# Side-chain swaps in a minibinder against a DUF473 domain-containing protein

A glutamate on a strand of the target, a DUF473 domain-containing protein, offers a binder both a negative charge and backbone hydrogen bonding. All structures here are predictions, and each effect on binding is computed from them rather than measured.

Target sequence: MRIIALAGISPHALSELIKNHIKTLNLKSADNLLALKSVDVGDFVFITSVVKDDIIPGTEGIIGRIRKISIIHQKTPPEVSEERECVVGKVQIEMIGFGTCVDIAEMEVLSPLILDVVMKSIY

Starting minibinder: SRRRRRLQRRIRRLLAGGSVPEFVEGMREVLEEAGTAEAFMSLFSEEDAKKLKRRSAALAAFIVEAEETNPELAKALLKKFNPKGEDED

Predicted starting complex, target first:
Amino acid sequence: MRIIALAGISPHALSELIKNHIKTLNLKSADNLLALKSVDVGDFVFITSVVKDDIIPGTEGIIGRIRKISIIHQKTPPEVSEERECVVGKVQIEMIGFGTCVDIAEMEVLSPLILDVVMKSIY
Amino acid sequence: SRRRRRLQRRIRRLLAGGSVPEFVEGMREVLEEAGTAEAFMSLFSEEDAKKLKRRSAALAAFIVEAEETNPELAKALLKKFNPKGEDED
């Protein structure tokens, strides 16, 4: 299946997703925010602790389904950052199962990371 | 030691493939034979640690089990294998 990836997600966050079967992630990286802008509620995503540049065929991850998305623009206090805007993507994910990357479908600058993934098991 | 080498071979086999439940069960058995969280962690080479990171779902699932059965191991796993990552709750 062709699927958008969320990369570099901490192992602790992955463990909470497995334990509770649902979790809201707080994403701040440009790559993951771009991925959130490219998906909708009901879509599947591939979630891994491996960072984008290190993903290769054989990389394992969690297959989740998106339940909620919000992108929040927050301004830092003026004293800390002049015109900086803090962007946080909140995504609620339901755990579906485990998958393995079998190919990199798309890896481009300013584009979401798209993988070909095979589902290995439902947890 | 012969036991240590046998356990290291089992770890490498588990890292090479298999389902997440098989990984968790196999690592539980290795932990039981190693006896302590410290002994278990000492079985992983740098190459083993790299392979474990690519098995991110299996690692995360094993952390879930360790949090319930061996909290000291869960802390050791997170300390060693929880690099900088997103999710800042």
């Amino acid at each position: 299946m062709r699927i958008i990836a969320l990369a570099g997600i901490s192992p602790h966050a992955l463990s909470e997703l497995i334990k509770n079967h649902i979790k809201t992630l707080n994403l701040k990286s440009a790559d993951n925010l771009l991925a959130l802008k490219s998906v909708d509620v009901g879509d599947f995503v591939f979630i891994t602790s491996v960072v984008k540049d290190d993903i290769i065929p054989g990389t394992e991850g969690i297959i989740g389904r998106i339940r909620k998305i919000s992108i929040i623009h927050q301004k830092t206090p003026p004293e800390v950052s002049e015109e900086r805007e803090c962007v946080v993507g909140k995504v609620q994910i339901e755990m579906i199962g485990f998958g393995t990357c079998v190919d990199i479908a798309e890896m481009e600058v300013l584009s979401p990371l798209i993988l070909d993934v095979v589902m290995k098991s439902i947890y | 030691s012969r036991r240590r080498r046998r356990l290291q071979r089992r770890i490498r086999r588990l890292l090479a493939g298999g389902s997440v439940p098989e990984f968790v069960e196999g690592m539980r058995e290795v932990l039981e034979e190693a006896g302590t969280a410290e002994a278990f962690m000492s079985l992983f080479s740098e190459e083993d640690a790299k392979k474990l990171k690519r098995r991110s779902a299996a690692l995360a699932a094993f952390i879930v089990e360790a949090e319930e059965t061996n909290p000291e191991l869960a802390k050791a796993l997170l300390k060693k294998f929880n690099p900088k990552g997103e999710d800042e709750d």

That glutamate, target Glu60, meets the binder around the start of its fifth helix, which continues along target Leu14, Ser15, Ile18 and Lys19. Each trial makes one swap in the parent, the best design so far.

## Trial 1: Glu86Asp

Predicted binding after Glu86Asp is stronger, and the swap is kept. In the binder's tail, glutamate only grazes target Gly8 and Ser10. Aspartate settles against target Leu27, Lys28 and Ser29, with hydrogen bonds to Gly8, Lys28, Ser29 and Asn32, while binder Asp87 and Glu88 reach Ser10. The shorter side chain probably seats the tail closer to these polar groups.

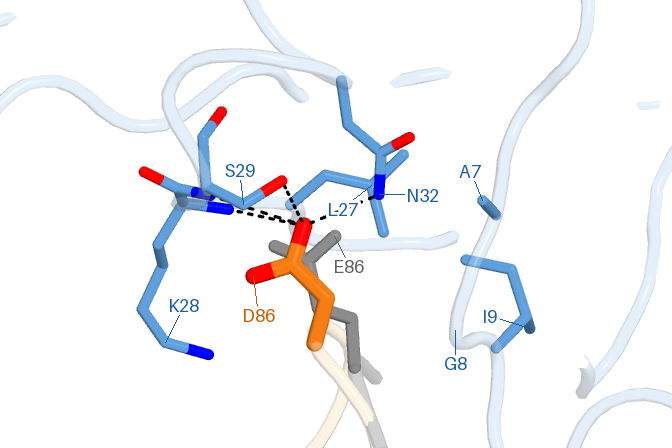
Glu86Asp, with the old side chain gray, the new one orange and target residues, including Gly8, Lys28, Ser29 and Asn32, blue. Dashes in these pictures mark polar contacts in a single prediction; only those that persist from model to model count as bonds in the text.

## Trial 2: Glu88Arg

In silico, the Glu88Arg variant's affinity declines sharply relative to the parent. The tail glutamate rests on target Ser10 and hydrogen-bonds through its backbone to Lys28. Arginine merely brushes Ser10, and binder Asp86 and Asp87 also lose hydrogen bonds. A positive charge near target Lys28 may unsettle the tail.

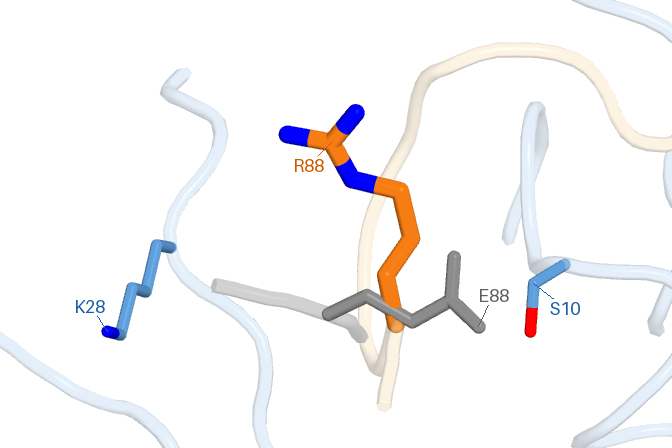
Glu88Arg beside target Ser10 and Lys28.

## Trial 3: Glu67Ala

The computed outcome of Glu67Ala for target engagement is a large loss. This fifth-helix glutamate hardly reaches target His12 and Ser15, yet the alanine variant has no reliable placement. Such light contacts do not explain the result.

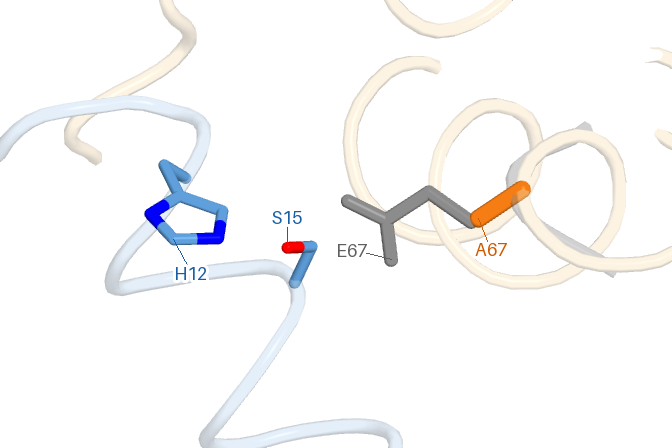
Glu67Ala laid onto the parent's pose, near target His12 and Ser15.

## Trial 4: Val64Ile

Our model estimates that Val64Ile greatly diminishes binding. Valine, on the fifth helix, lies against target Ser15, Ile18 and Lys19, whereas isoleucine leaves the complex uncertain. The helices may meet too closely for an extra carbon.

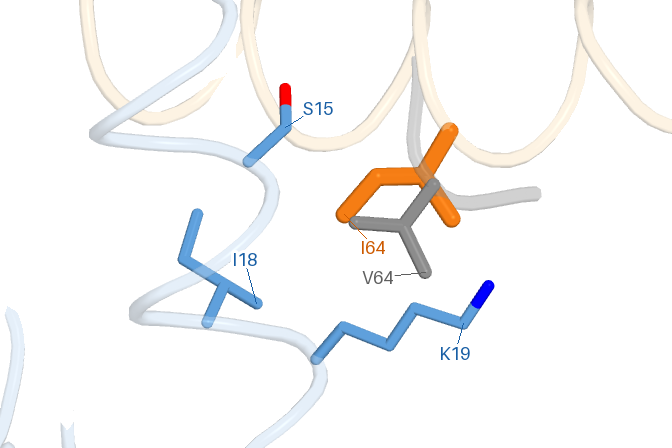
Val64Ile with target Ser15, Ile18 and Lys19.

## Trial 5: Ala57Leu

Modelled binding after Ala57Leu is far weaker. Alanine, early in the fifth helix, sits against target Gly61 and Phe98, but no dependable arrangement emerges with leucine. Although a nonpolar group suits the aromatic ring, leucine probably projects too far.

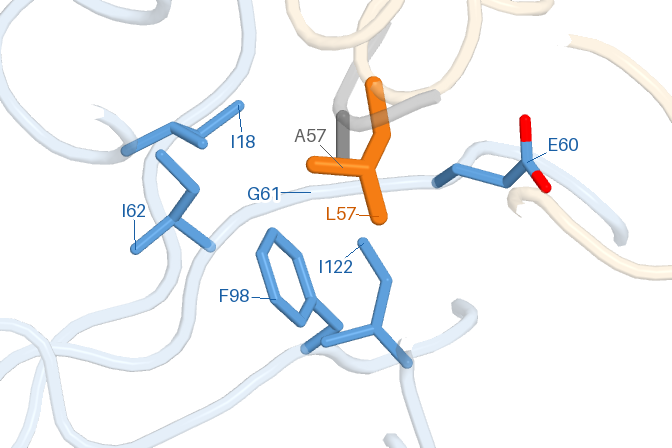
Ala57Leu among target Ile18, Glu60, Gly61, Ile62 and Phe98.

## Trial 6: Ala60Lys

The Ala60Lys variant's computed affinity falls far below the parent's. The binder's alanine fits against Leu14 and Ser15 on the target helix, and the lysine variant cannot be placed with confidence. A long, charged chain likely finds neither room nor enough water between the helices.

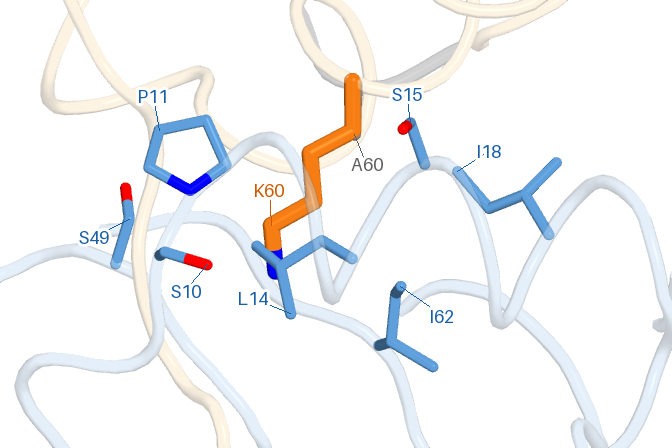
Ala60Lys laid onto the parent's pose, with target Pro11, Leu14, Ser15 and Ile18.

## Trial 7: Glu67Tyr

For target engagement, the predicted outcome of Glu67Tyr is a heavy loss. Glutamate's faint contact with target His12 and Ser15 gives way to an uncertain complex. Since small and large replacements both fare badly, the negative charge may matter, though the contacts do not show how.

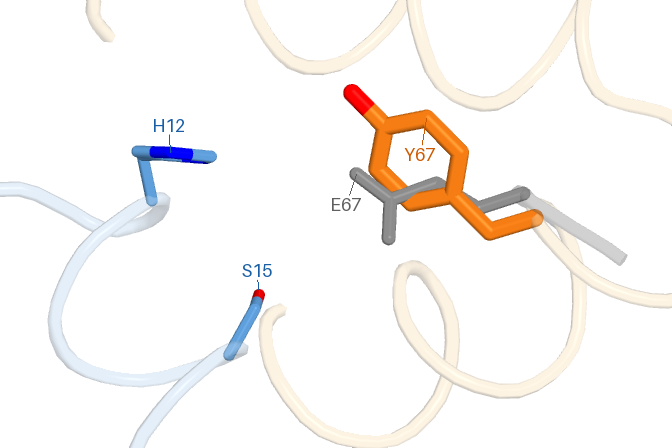
Glu67Tyr near target His12 and Ser15.

## Trial 8: Val20Ile

Our model estimates that Val20Ile diminishes binding. Either side chain reaches target Phe98 from the binder's second helix, but with isoleucine, binder Ser56 no longer rests on target Ser49. The added bulk may shift the binder.

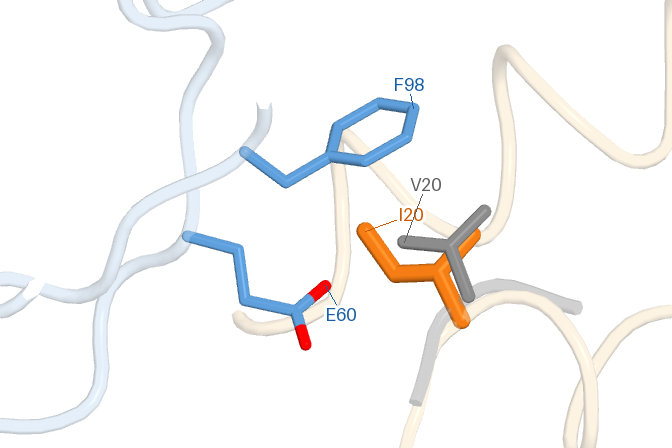
Val20Ile beside target Glu60 and Phe98.

## Trial 9: Asn82Gly

Binding after Asn82Gly is expected to be much weaker. This loop asparagine leans on target Pro11 and hydrogen-bonds to the His12 backbone. Glycine only skims Pro11, and binder Asp86 loses contacts with target Gly8, Leu27 and Lys28. Asparagine seems to steady the tail in a way that flexible glycine cannot.

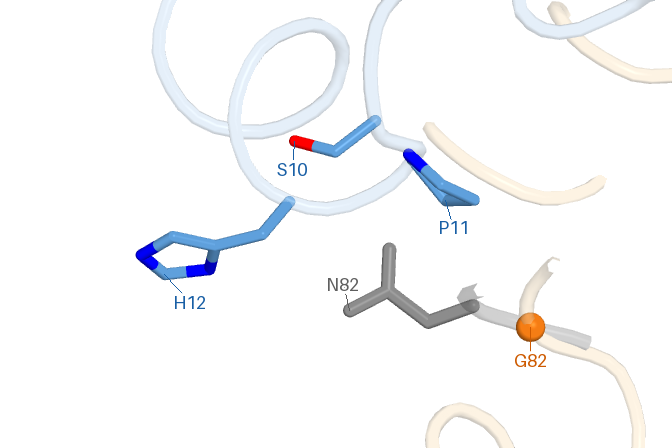
Asn82Gly with target Ser10, Pro11 and His12.

## Trial 10: Arg55Phe

In silico, affinity drops steeply with Arg55Phe. Arginine, in the loop before the fifth helix, forms a salt bridge with target Glu60. Phenylalanine still touches Glu60 but cannot pair with its charge, the likely cause. Hydrogen bonds from binder Ala58 to Glu60 and binder Asn82 to target His12 also disappear.

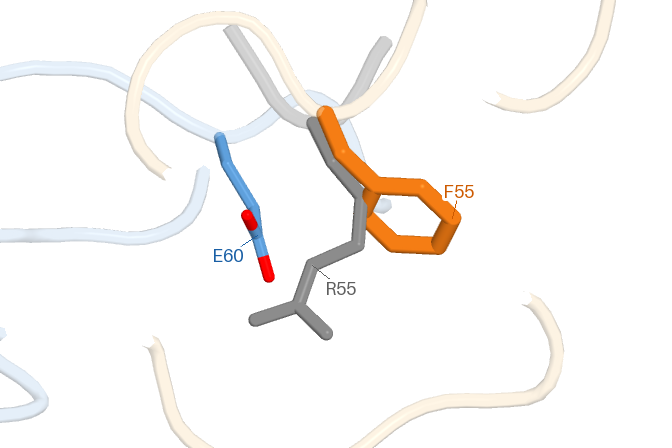
Arg55Phe beside target Glu60.

## Trial 11: Lys53Leu

The modelled outcome of Lys53Leu is improved engagement, and this variant becomes the parent. On the fourth helix, lysine grazes target Ser49 and Val50, and leucine adds only a light touch on Pro11. Binder Ser56 trades a hydrogen bond to the target's Glu60 backbone for one to the Ser49 backbone, while binder Asp86 loses bonds to target Lys28 and Ser29. These mixed changes do not clearly explain the gain.

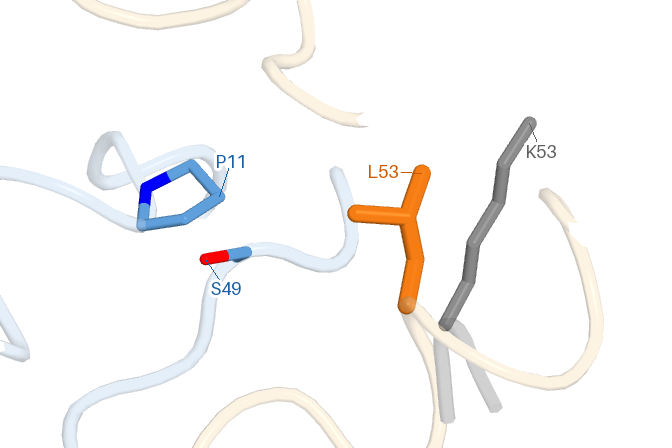
Lys53Leu near target Pro11 and Ser49.

## Trial 12: Arg55Asn

Our model estimates that Arg55Asn severely reduces binding. Short, neutral asparagine gives up the salt bridge and scarcely reaches target Glu60, with which binder Ala57 and Ala58 also lose contacts. New hydrogen bonds from binder Leu53 and Ser56 do not compensate. As with phenylalanine, the missing positive charge is a plausible cause.

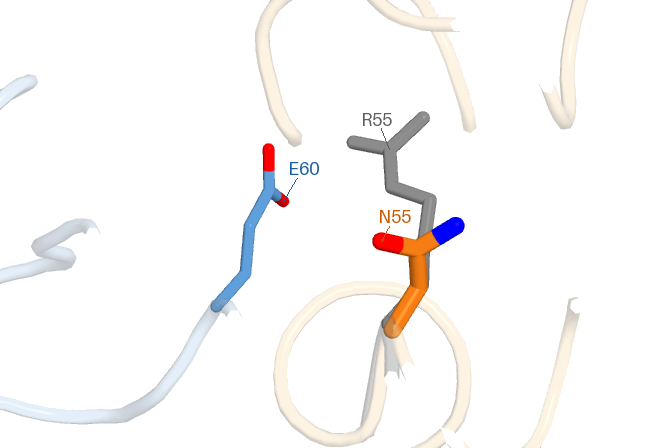
Arg55Asn beside target Glu60.

## Trial 13: Leu78Gln

Predicted binding after Leu78Gln is weaker. Leucine, on the sixth helix, lies against target His12, and glutamine keeps that contact while adding a hydrogen bond. The bond may not repay the cost of drawing an amide out of water.

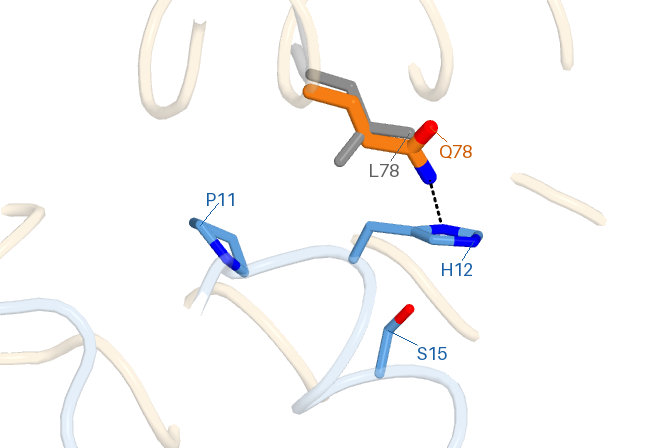
Leu78Gln with target Pro11, His12 and Ser15.

## Trial 14: Val20Gln

The Val20Gln variant's computed affinity declines relative to the parent. Glutamine still meets target Phe98, but binder Ala57 and Ala58 lose contacts with target Glu60. Together with the isoleucine result, this suggests that exceeding valine's size disturbs neighboring contacts, whatever the polarity.

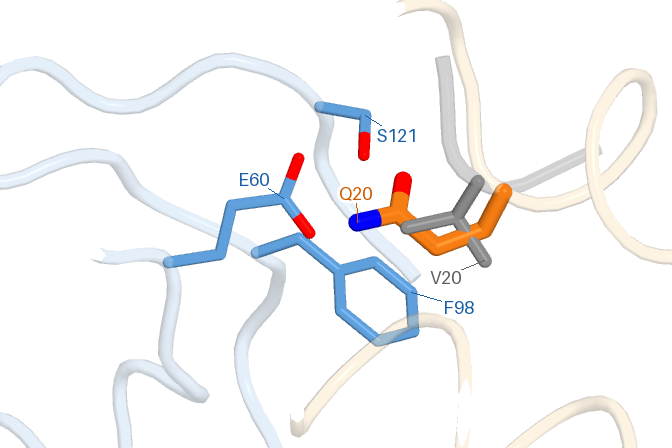
Val20Gln near target Glu60, Phe98 and Ser121.

## Trial 15: Ala58Lys

The expected outcome of Ala58Lys for engagement is a large loss. At this fifth-helix position, a backbone hydrogen bond to target Glu60 gives way to a salt bridge. Binder Arg54 loses its backbone pairing with Glu60, and binder Ala57 its contact there. The new charge pair may pull the glutamate out of a better arrangement.

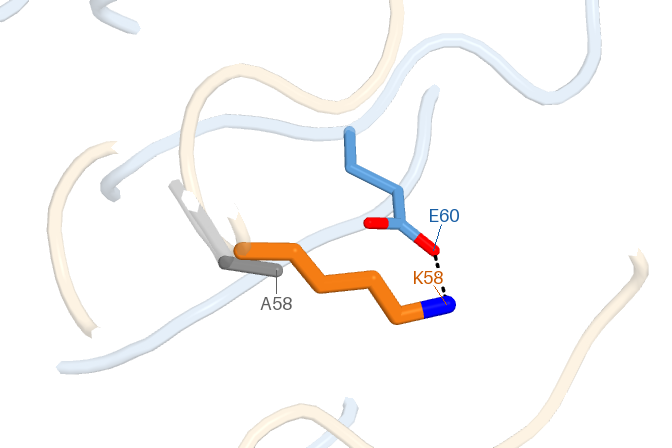
Ala58Lys beside target Glu60.

## Trial 16: Ile63Lys

By our model's estimate, Ile63Lys greatly weakens binding. Isoleucine presses against target Ser15 from the fifth helix, while lysine yields no convincing complex. As at binder position 60, a charged chain appears ill suited to this closely packed face.

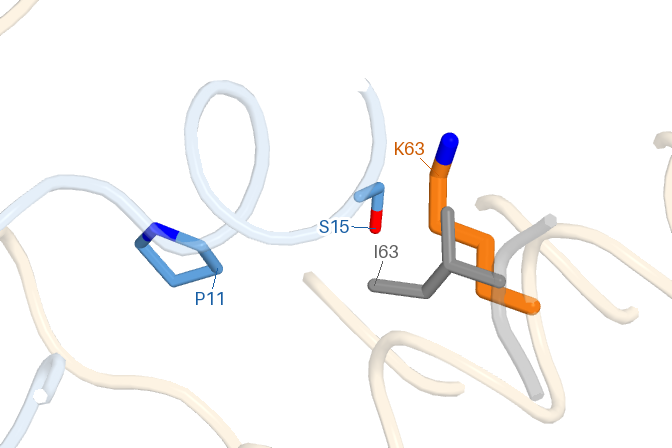
Ile63Lys with target Pro11 and Ser15.

## Trial 17: Ala57Pro

Modelled binding after Ala57Pro is stronger, and the swap is carried forward. Proline retains alanine's contacts with target Glu60, Gly61 and Phe98 and adds Ile62, although binder Ala58 loses its hydrogen bond to Glu60. The compact ring probably fills space without leucine's reach, and proline is often well tolerated in a helix's first turn.

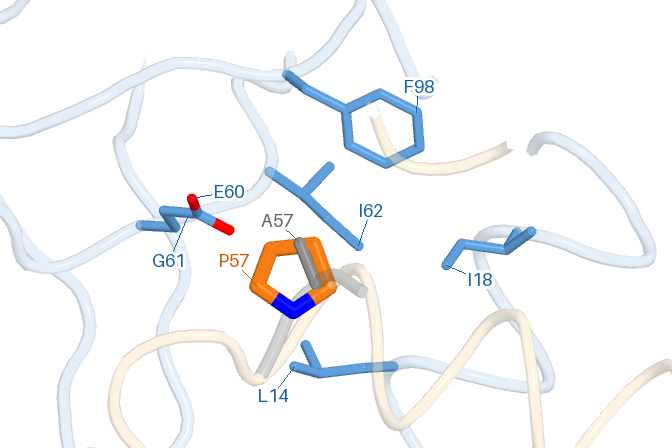
Ala57Pro among target Glu60, Gly61, Ile62 and Phe98.

## Trial 18: Asp89Val

In silico, the Asp89Val variant's affinity is on par with the parent's, so the swap is not kept. In this parent, the terminal aspartate occupies the site earlier held by binder Asp86, touching target Leu27 and hydrogen-bonding to Lys28, Ser29 and Asn32. Valine instead rests on target Lys23. Binder Glu88 loses contacts with target Ser10 and Ala13 but escapes the like charge of Glu16, and binder Pro83 meets target Pro11. These changes may cancel.

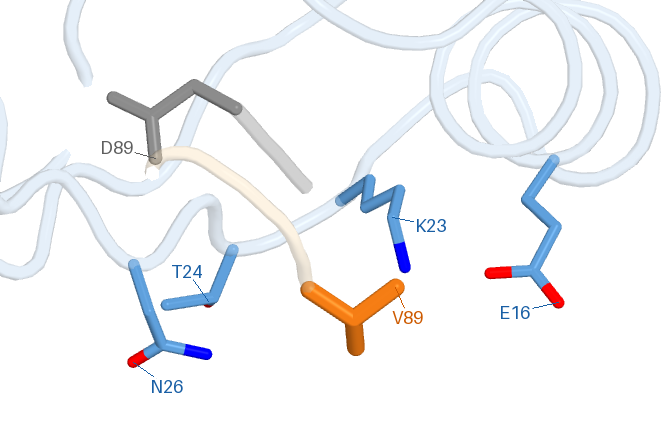
Asp89Val, with the parent laid onto the new pose, near target Glu16, Lys23, Thr24 and Asn26.

## Glu86Asp, Lys53Leu and Ala57Pro together

The best design carries these three swaps. It has a confidently modelled interface and is predicted to bind far better than the starting design.

Final sequence: SRRRRRLQRRIRRLLAGGSVPEFVEGMREVLEEAGTAEAFMSLFSEEDAKKLLRRSPALAAFIVEAEETNPELAKALLKKFNPKGDDED

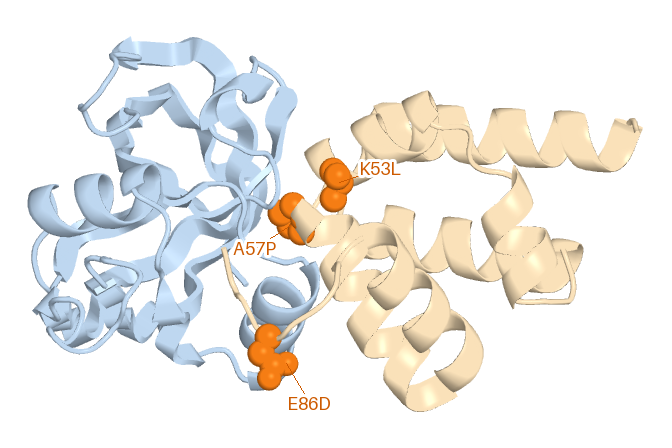
The final complex, with the target pale blue, the binder pale orange and the side chains from Glu86Asp, Lys53Leu and Ala57Pro as orange spheres.

The predictions favor a compact, nonpolar binder face: Pro57 against target Gly61, Ile62 and Phe98, Val20 on Phe98, Leu78 on His12, and Ala60, Ile63 and Val64 around target Ser15. Target Glu60 is best served by a long, positive side chain at binder position 55, alongside backbone pairing from Arg54. Binder Leu53 and Glu67 are also preferred, for unclear reasons.

In the tail, the models favor hydrogen bonding from Asn82 and the acidic Asp86 and Glu88, the latter ending up paired with target Lys23, while position 89 tolerates valine. They argue against larger side chains at binder positions 20 and 64, leucine at 57, glutamine at 78, glycine at 82, neutral replacements at 55 or 67, and positive charge at 58, 60, 63 or 88.